A binder at this site had to cover hydrophobic side chains on neighbouring strands and a helix while also accommodating the charged and amide groups around them, which are costly to strip of water unless they find new partners. The target was a restriction endonuclease domain-containing protein from unclassified Cyanobacteriota, possibly just one domain of it, and the binder was a nanobody.

Target sequence: MIPENLLNQAARWGFRYEVDKCGMTSIYSNNPDDRWKLELVSDRWILKINEIPQINFVSTEALQFLERQWLQNKTNNSGETDTE

Starting nanobody: QVQLVETGGGLVQPGGSLRLSCTASGFTVSDRIITWYRQAPGKQRELVAVIIGFLDKANYTDSVRGRFTISRDNTKNMVYLQMNSLKPEDTAVYYCNVNFRGSWGQGTQVTVSS

The predicted pose of the binder on its target:
């Protein structure tokens, strides 16, 4: 199953997601300087930069990626989420 | 502050090998996503390889798959690009990047020529 749990957890970490009319699901960075997004295609989450696919994840890997991004924002603790 | 420095480029004959290094400071490579890009004269910068340090997962653009290998050394906080069976079309300036930042270093020149 496409995990509602993954989307719920992403929202709890503060990531925004969208589901379009065709069911295409995207999760976006919450750091304005980051250009990544995750896009669900079939059963894989494709990590994209400027619409160019970089790597694909299974659901557990996508969750680990999101958790890592959330932790990095937390350790910066500036509130502006600047990773530079 | 986050910084990446590319080294290891040079002139090599077709069929040769080079190993590029990306030295990181201000962050830990095992916690981040590191990418290699390249830009040939008159062309757009293109993805070459990516490593997800915390997942031990890598991917490559099709033109280098099977010839190039991305790896990391966590004790030295470095990422490598091993380039084998080099071809003239691999001639470019090679850049490493972290977490898909918009800023770039100076890169390292690789020239494959007889």
């Amino acid at each position: 199953m496409i995990p509602e749990n993954l989307l719920n957890q992403a929202a709890r970490w503060g990531f925004r997601y969208e589901v379009d009319k065709c069911g295409m699901t995207s999760i976006y960075s919450n750091n304005p300087d980051d250009r990544w997004k995750l896009e669900l295609v079939s059963d894989r989450w494709i990590l994209k930069i400027n619409e160019i696919p970089q790597i694909n994840f299974v659901s557990t890997e996508a969750l680990q990626f999101l958790e890592r991004q959330w932790l990095q924002n937390k350790t910066n603790n500036s509130g502006e989420t600047d990773t530079e | 502050q986050v910084q990446l420095v590319e080294t290891g480029g040079g002139l090599v004959q077709p069929g040769g090998s080079l190993r590029l290094s990306c030295t990181a400071s201000g962050f830990t490579v095992s916690d981040r996503i590191i990418t290699w890009y390249r830009q040939a004269p008159g062309k757009q910068r293109e993805l070459v390889a990516v490593i997800i340090g915390f997942l031990d997962k890598a991917n490559y653009t099709d033109s280098v798959r099977g010839r190039f290998t991305i790896s990391r050394d966590n004790t030295k906080n470095m990422v490598y690009l091993q380039m084998n069976s080099l071809k003239p079309e691999d001639t470019a300036v090679y850049y490493c990047n972290v977490n898909f930042r918009g800023s770039w270093g100076q890169g390292t020149q690789v020239t494959v020529s007889s």

All structures were modelled, and the effects on binding are estimates that no experiment has checked. Numbering is sequential along each chain, with no antibody scheme applied. Each step mutated the parent sequence, meaning the best design so far. The starting nanobody could not be placed reliably on the target.

Step 1 combined I33W in CDR1 with I52Q in CDR2 and was predicted to be harmful. One isoleucine became bulkier and the other polar, but neither version had a dependable binding mode, so contacts could not explain the decline.

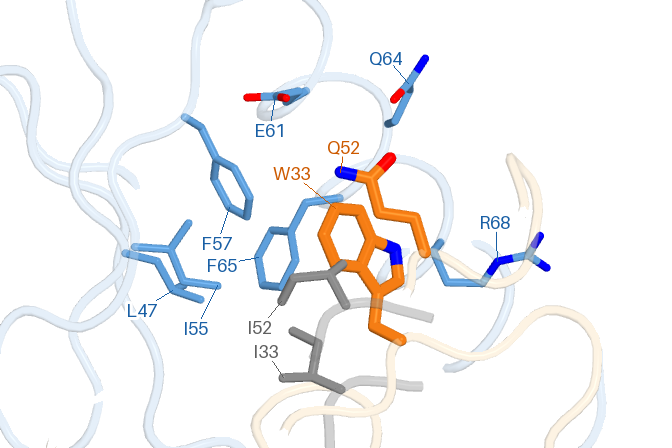
I33W and I52Q with target Ile55, Phe57 and Phe65, showing old side chains in gray, new ones in orange and target residues in blue. Dashes in these pictures mark polar contacts in a single prediction; the text follows the consensus of the predictions, so the two can differ.

Step 2, F100M in CDR3, was superior by the score and became the parent sequence. The nanobody now had a defined position, although its Met100 only grazed target Asp34. A flexible methionine may have fitted more easily than a rigid ring, but that faint contact explained little.

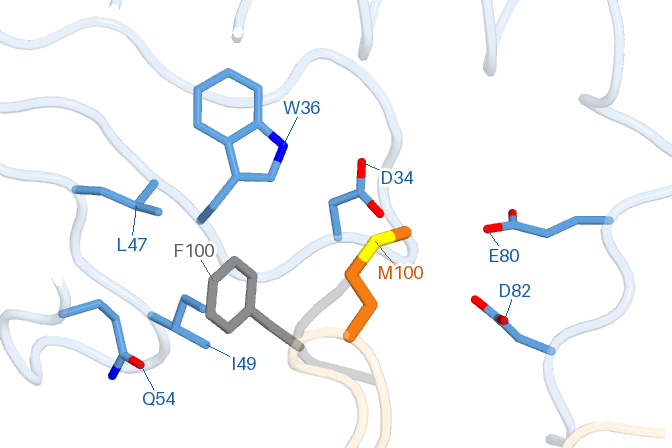
F100M with target Asp34, Trp36, Leu47 and Ile49.

In step 3, the CDR2 mutations F54D and L55N were predicted to be very harmful. Binder Phe54 had rested against target Phe65 and Arg68, and binder Leu55 against target Phe57, Glu61 and Gln64. With both made polar, the placement became uncertain, plausibly because the loop lost its nonpolar hold on the helix.

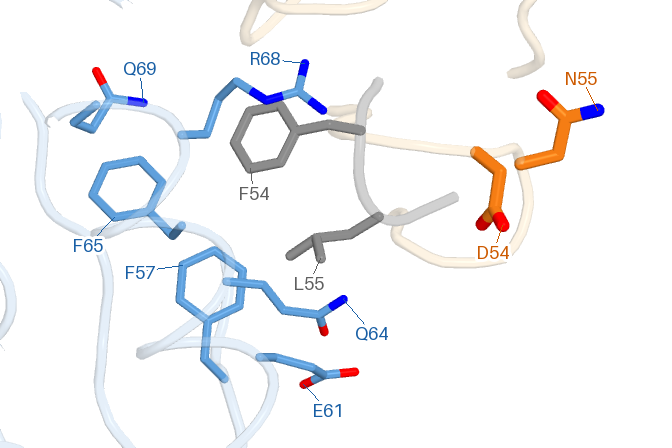
F54D and L55N laid onto the parent's pose, with target Phe57, Glu61, Phe65 and Arg68.

L55W, in step 4, was inferior by the score. The leucine's contacts with target Phe57, Glu61 and Gln64 gave way to an ill-defined complex. Tryptophan is also hydrophobic, so size or shape probably mattered here.

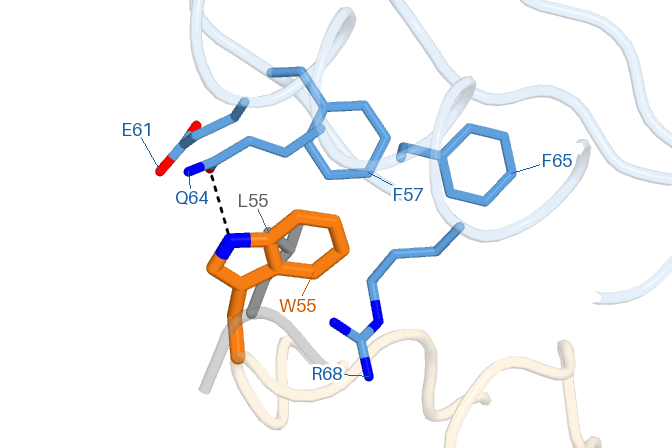
L55W with target Phe57, Glu61 and Gln64.

Step 5 made L55N alone, which was predicted to be harmful. Asparagine is close to leucine in size, but its amide presumably suited target Phe57 poorly, and no reliable arrangement remained. The milder decline than in step 3 suggested that F54D had added damage of its own.

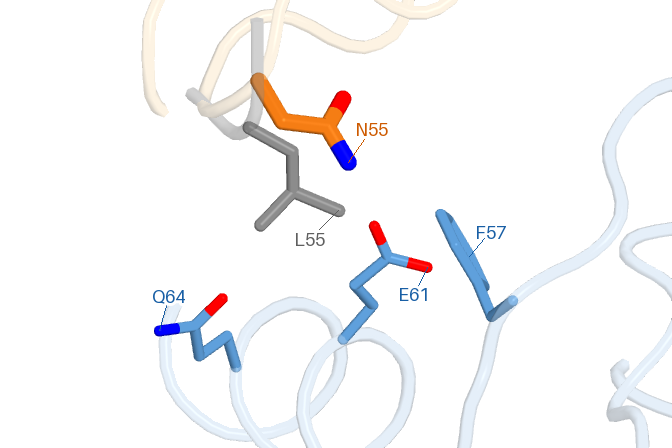
L55N with target Phe57, Glu61 and Gln64.

Pairing R32E in CDR1 with L55G in step 6 gave a design inferior by the score. Binder Arg32 had only brushed target Gln72, while glycine removed the whole side chain that had lain against target Phe57, Glu61 and Gln64. The binding mode became unclear, and the share due to the charge reversal could not be separated.

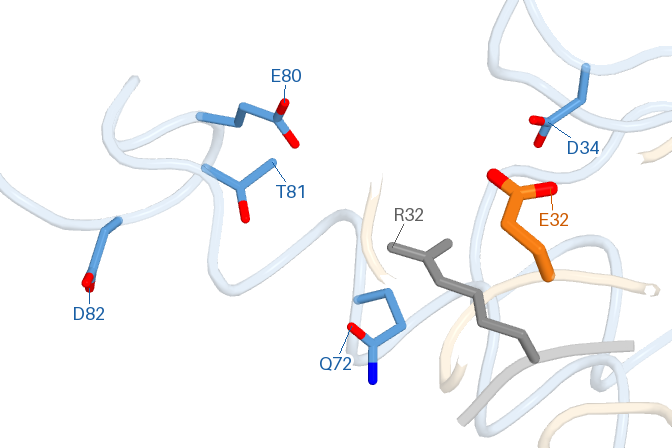
R32E with target Asp34, Gln72, Glu80 and Asp82.

Step 7, G26R in CDR1, was predicted to be harmless but brought no advantage and was not kept. Neither residue touched the target consistently. Elsewhere, binder Asn59 gained a hydrogen bond to target Gln54, while binder Leu55, Lys57 and Asn59 lost packing against target Gln64, Glu61 and Ile55, respectively.

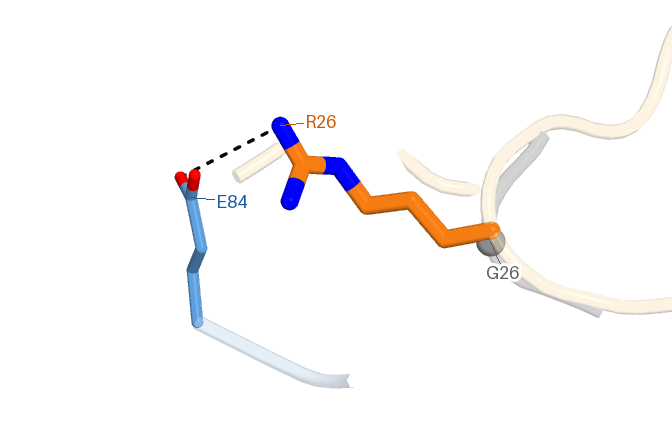
G26R with target Glu84, the old binder laid onto the new pose.

In step 8, F54A was far inferior by the score. A methyl group replaced the ring that had leaned on target Phe65 and Arg68, and the nanobody lost its defined position. Since alanine adds no charge, the missing ring was the likely cause.

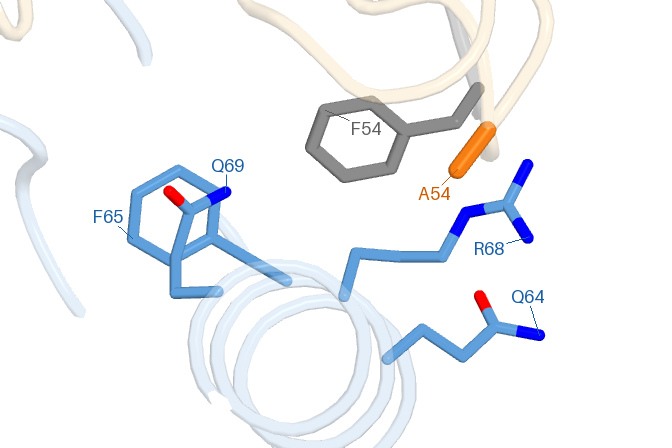
F54A with target Gln64, Phe65 and Arg68.

Step 9 introduced L55Y and A58P, together predicted to be strongly harmful. Binder Leu55 had sat against target Phe57, Glu61 and Gln64, and binder Ala58 had just reached target Ile55; the variant had no convincing fit. Tyrosine may have been too large, or proline may have distorted the CDR2 backbone.

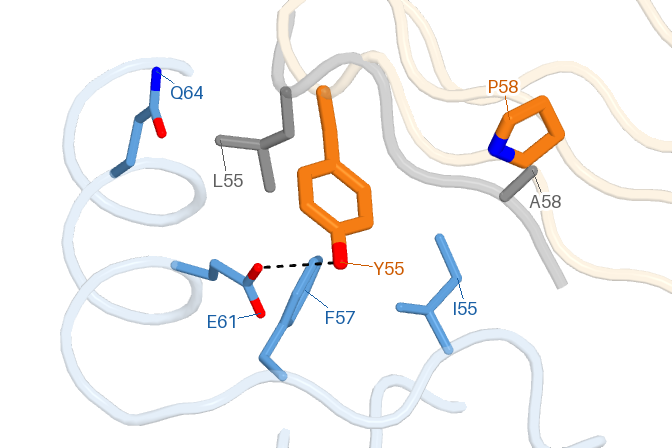
L55Y and A58P with target Ile55, Phe57, Glu61 and Gln64.

K57V and N59Q in CDR2 made step 10 markedly inferior by the score. Binder Lys57 had packed against target Ile55 and Glu61, formed a salt bridge with the latter and hydrogen-bonded to the backbone of target Asn56. Binder Asn59 had bonded to the backbone of target Gln54 and touched target Ile55. Valine cannot form a salt bridge and glutamine holds its amide farther out, so either could explain why the variant was not reliably placed.

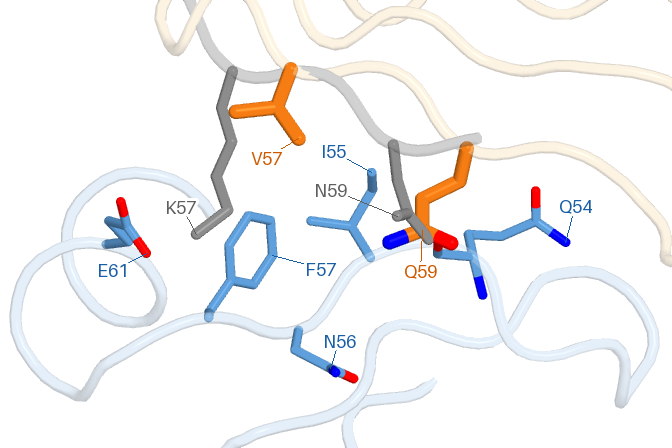
K57V and N59Q with target Gln54, Ile55, Asn56 and Glu61.

Step 11, F54Y with R101K in CDR3, was predicted to be helpful, and both entered the parent sequence. Binder Tyr54 kept the ring's contacts with target Phe65 and Arg68 and added target Gln64. Whereas binder Arg101 had lacked a lasting partner, the lysine formed a salt bridge with target Asp34 and lay against target Thr81. Either mutation could have supplied the gain.

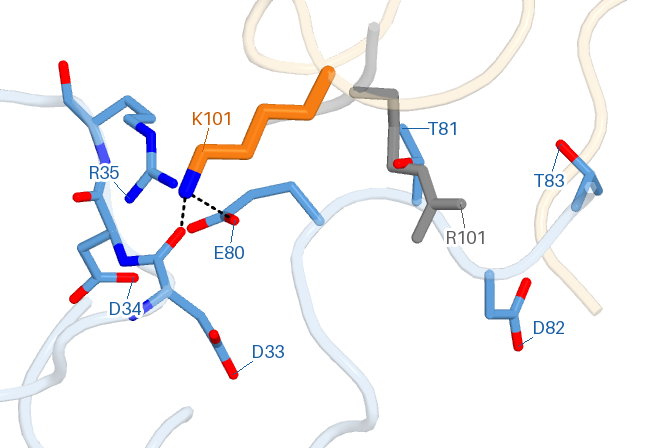
R101K with target Asp33, Asp34 and Thr81.

In step 12, D31S in CDR1 and L55K were predicted to be severely harmful. Binder Asp31 had made a salt bridge with target Arg68 and, through its backbone, a hydrogen bond to target Gln72. Serine removed that charge, while lysine put a charge where leucine had met target Phe57. Both may have contributed to the poorly defined complex.

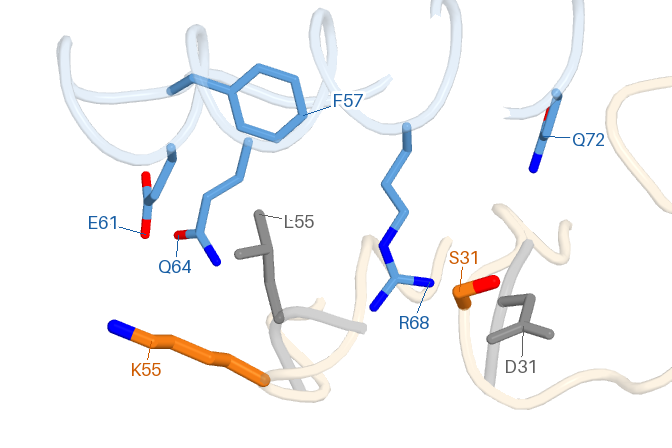
D31S and L55K laid onto the parent's pose, with target Phe57, Glu61, Arg68 and Gln72.

I33V, in step 13, was far superior by the score and was carried forward. Valine contacted target Phe65 as isoleucine had, but the nanobody shifted. In its framework, Tyr37 gained a hydrogen bond to target Asn50, and binder Leu47 met target Ile49. Binder Lys57 reached target Phe57, while binder Asn59 left target Ile55. Removing one carbon may have let the wider surface seat better.

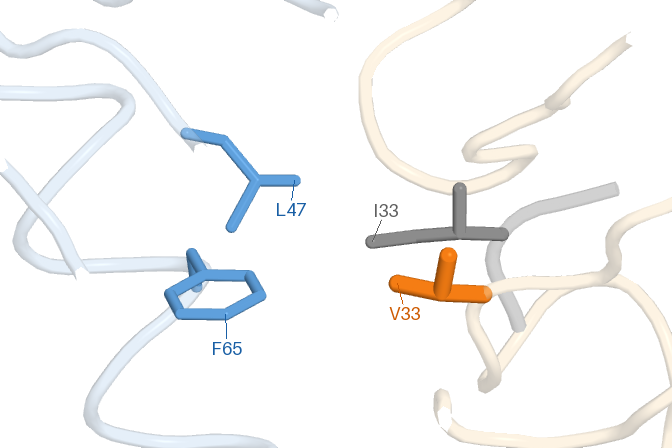
I33V with target Leu47 and Phe65.

Step 14 brought G53V and A58M into CDR2, a pair predicted to be helpful and retained in the parent sequence. Binder position 53 still had no persistent contact, and position 58 still only skimmed target Ile55. Binder Val50 gained packing against target Ile49, while binder Lys57 lost target Phe57. The benefit may have been indirect, and could not be assigned to either mutation.

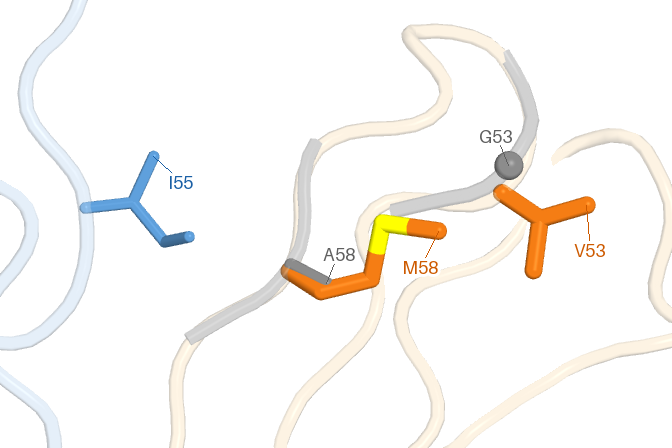
G53V and A58M with target Ile55.

With D31W and I34M in CDR1, step 15 was about level by the score and was not adopted. Binder position 31 exchanged its backbone hydrogen bond to target Gln72 for packing against target Arg68. Binder position 34 had no regular partner before or after, and binder Arg32 gained a salt bridge with target Asp82.

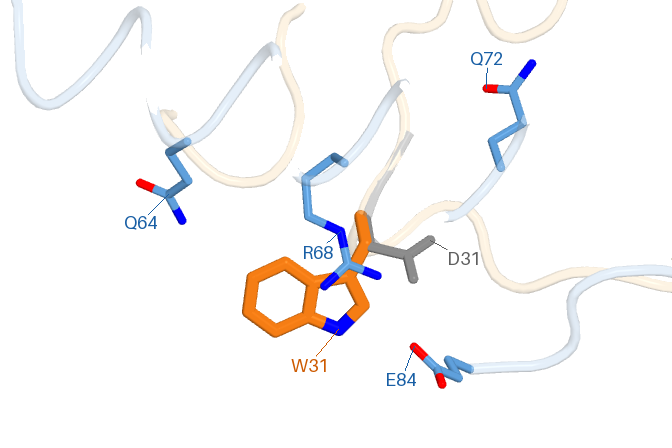
D31W with target Arg68, Gln72 and Glu84.

D31W alone, in step 16, was predicted to be harmless, leaving the parent sequence unchanged. The indole lay against target Arg68 and Glu84, and the backbone bond to target Gln72 disappeared, apparently an even trade.

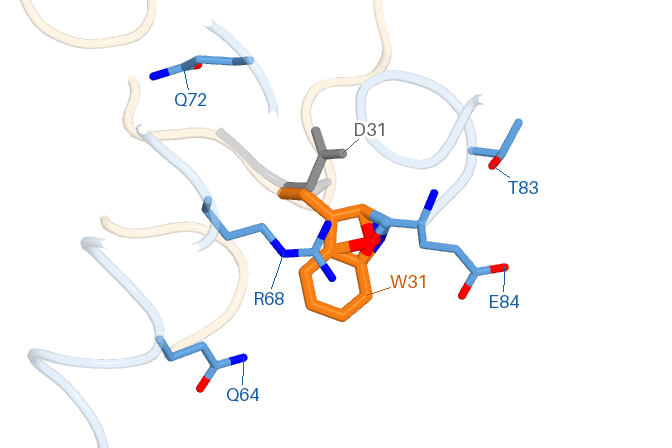
D31W with target Arg68, Gln72, Thr83 and Glu84.

Step 17, T28K in CDR1, was neutral by the score and was not kept. Neither threonine nor lysine held a contact with the target, so the added charge apparently had little to act on.

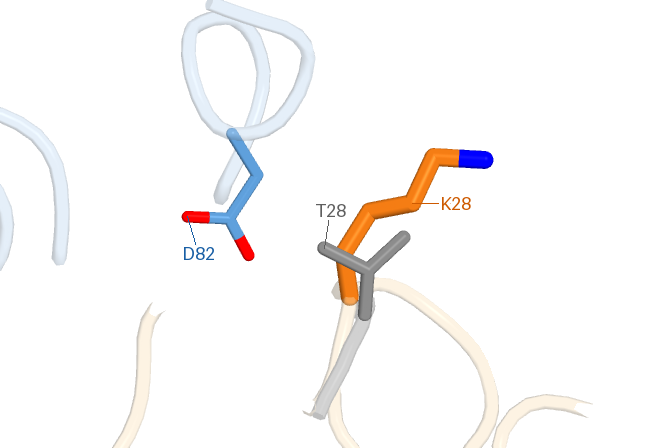
T28K with target Asp82.

The best design overall came from step 14 and carried I33V, G53V, F54Y, A58M, F100M and R101K. It was far superior to the start by the score, and its interface was predicted with confidence.

Final nanobody: QVQLVETGGGLVQPGGSLRLSCTASGFTVSDRVITWYRQAPGKQRELVAVIIVYLDKMNYTDSVRGRFTISRDNTKNMVYLQMNSLKPEDTAVYYCNVNMKGSWGQGTQVTVSS

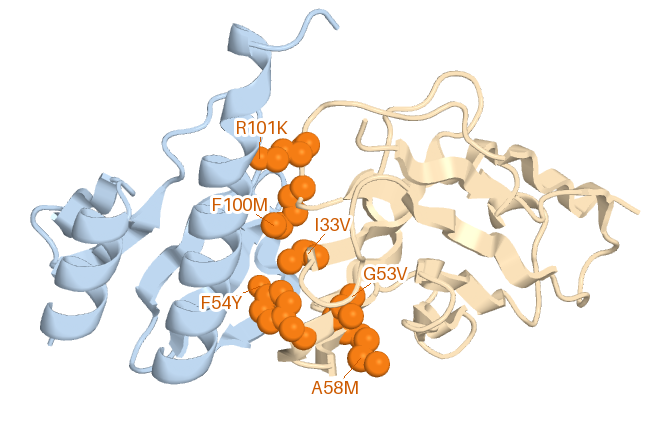
The whole final complex, with the target in pale blue, the binder in pale orange and side chains that differ from the start as orange spheres.

Against this target, the predictions favored a CDR2 with an aromatic ring at position 54 for target Phe65 and Arg68, and leucine at 55 for target Phe57 and Glu61. They also favored keeping binder Lys57 and Asn59, tested only together, which bonded to the backbone of a target strand while the lysine paired with target Glu61. At binder position 33, valine was preferred to isoleucine against target Phe65, in an arrangement where binder Leu47, Val50 and Ile52 covered target Ile49, Ile55 and Phe57.

In CDR3, the predictions favored Met100, which in the final model nestled against target Trp36, Leu47, Ile49 and Phe65. Beside it, binder Lys101, adopted along with Tyr54, supplied a positive charge for target Asp34. Binder positions 26, 28, 31 and 34 tolerated some change without benefit. The mutations to avoid, by these predictions, were those that removed the ring at binder position 54, made position 55 aromatic, polar or glycine, or replaced the polar pair at 57 and 59.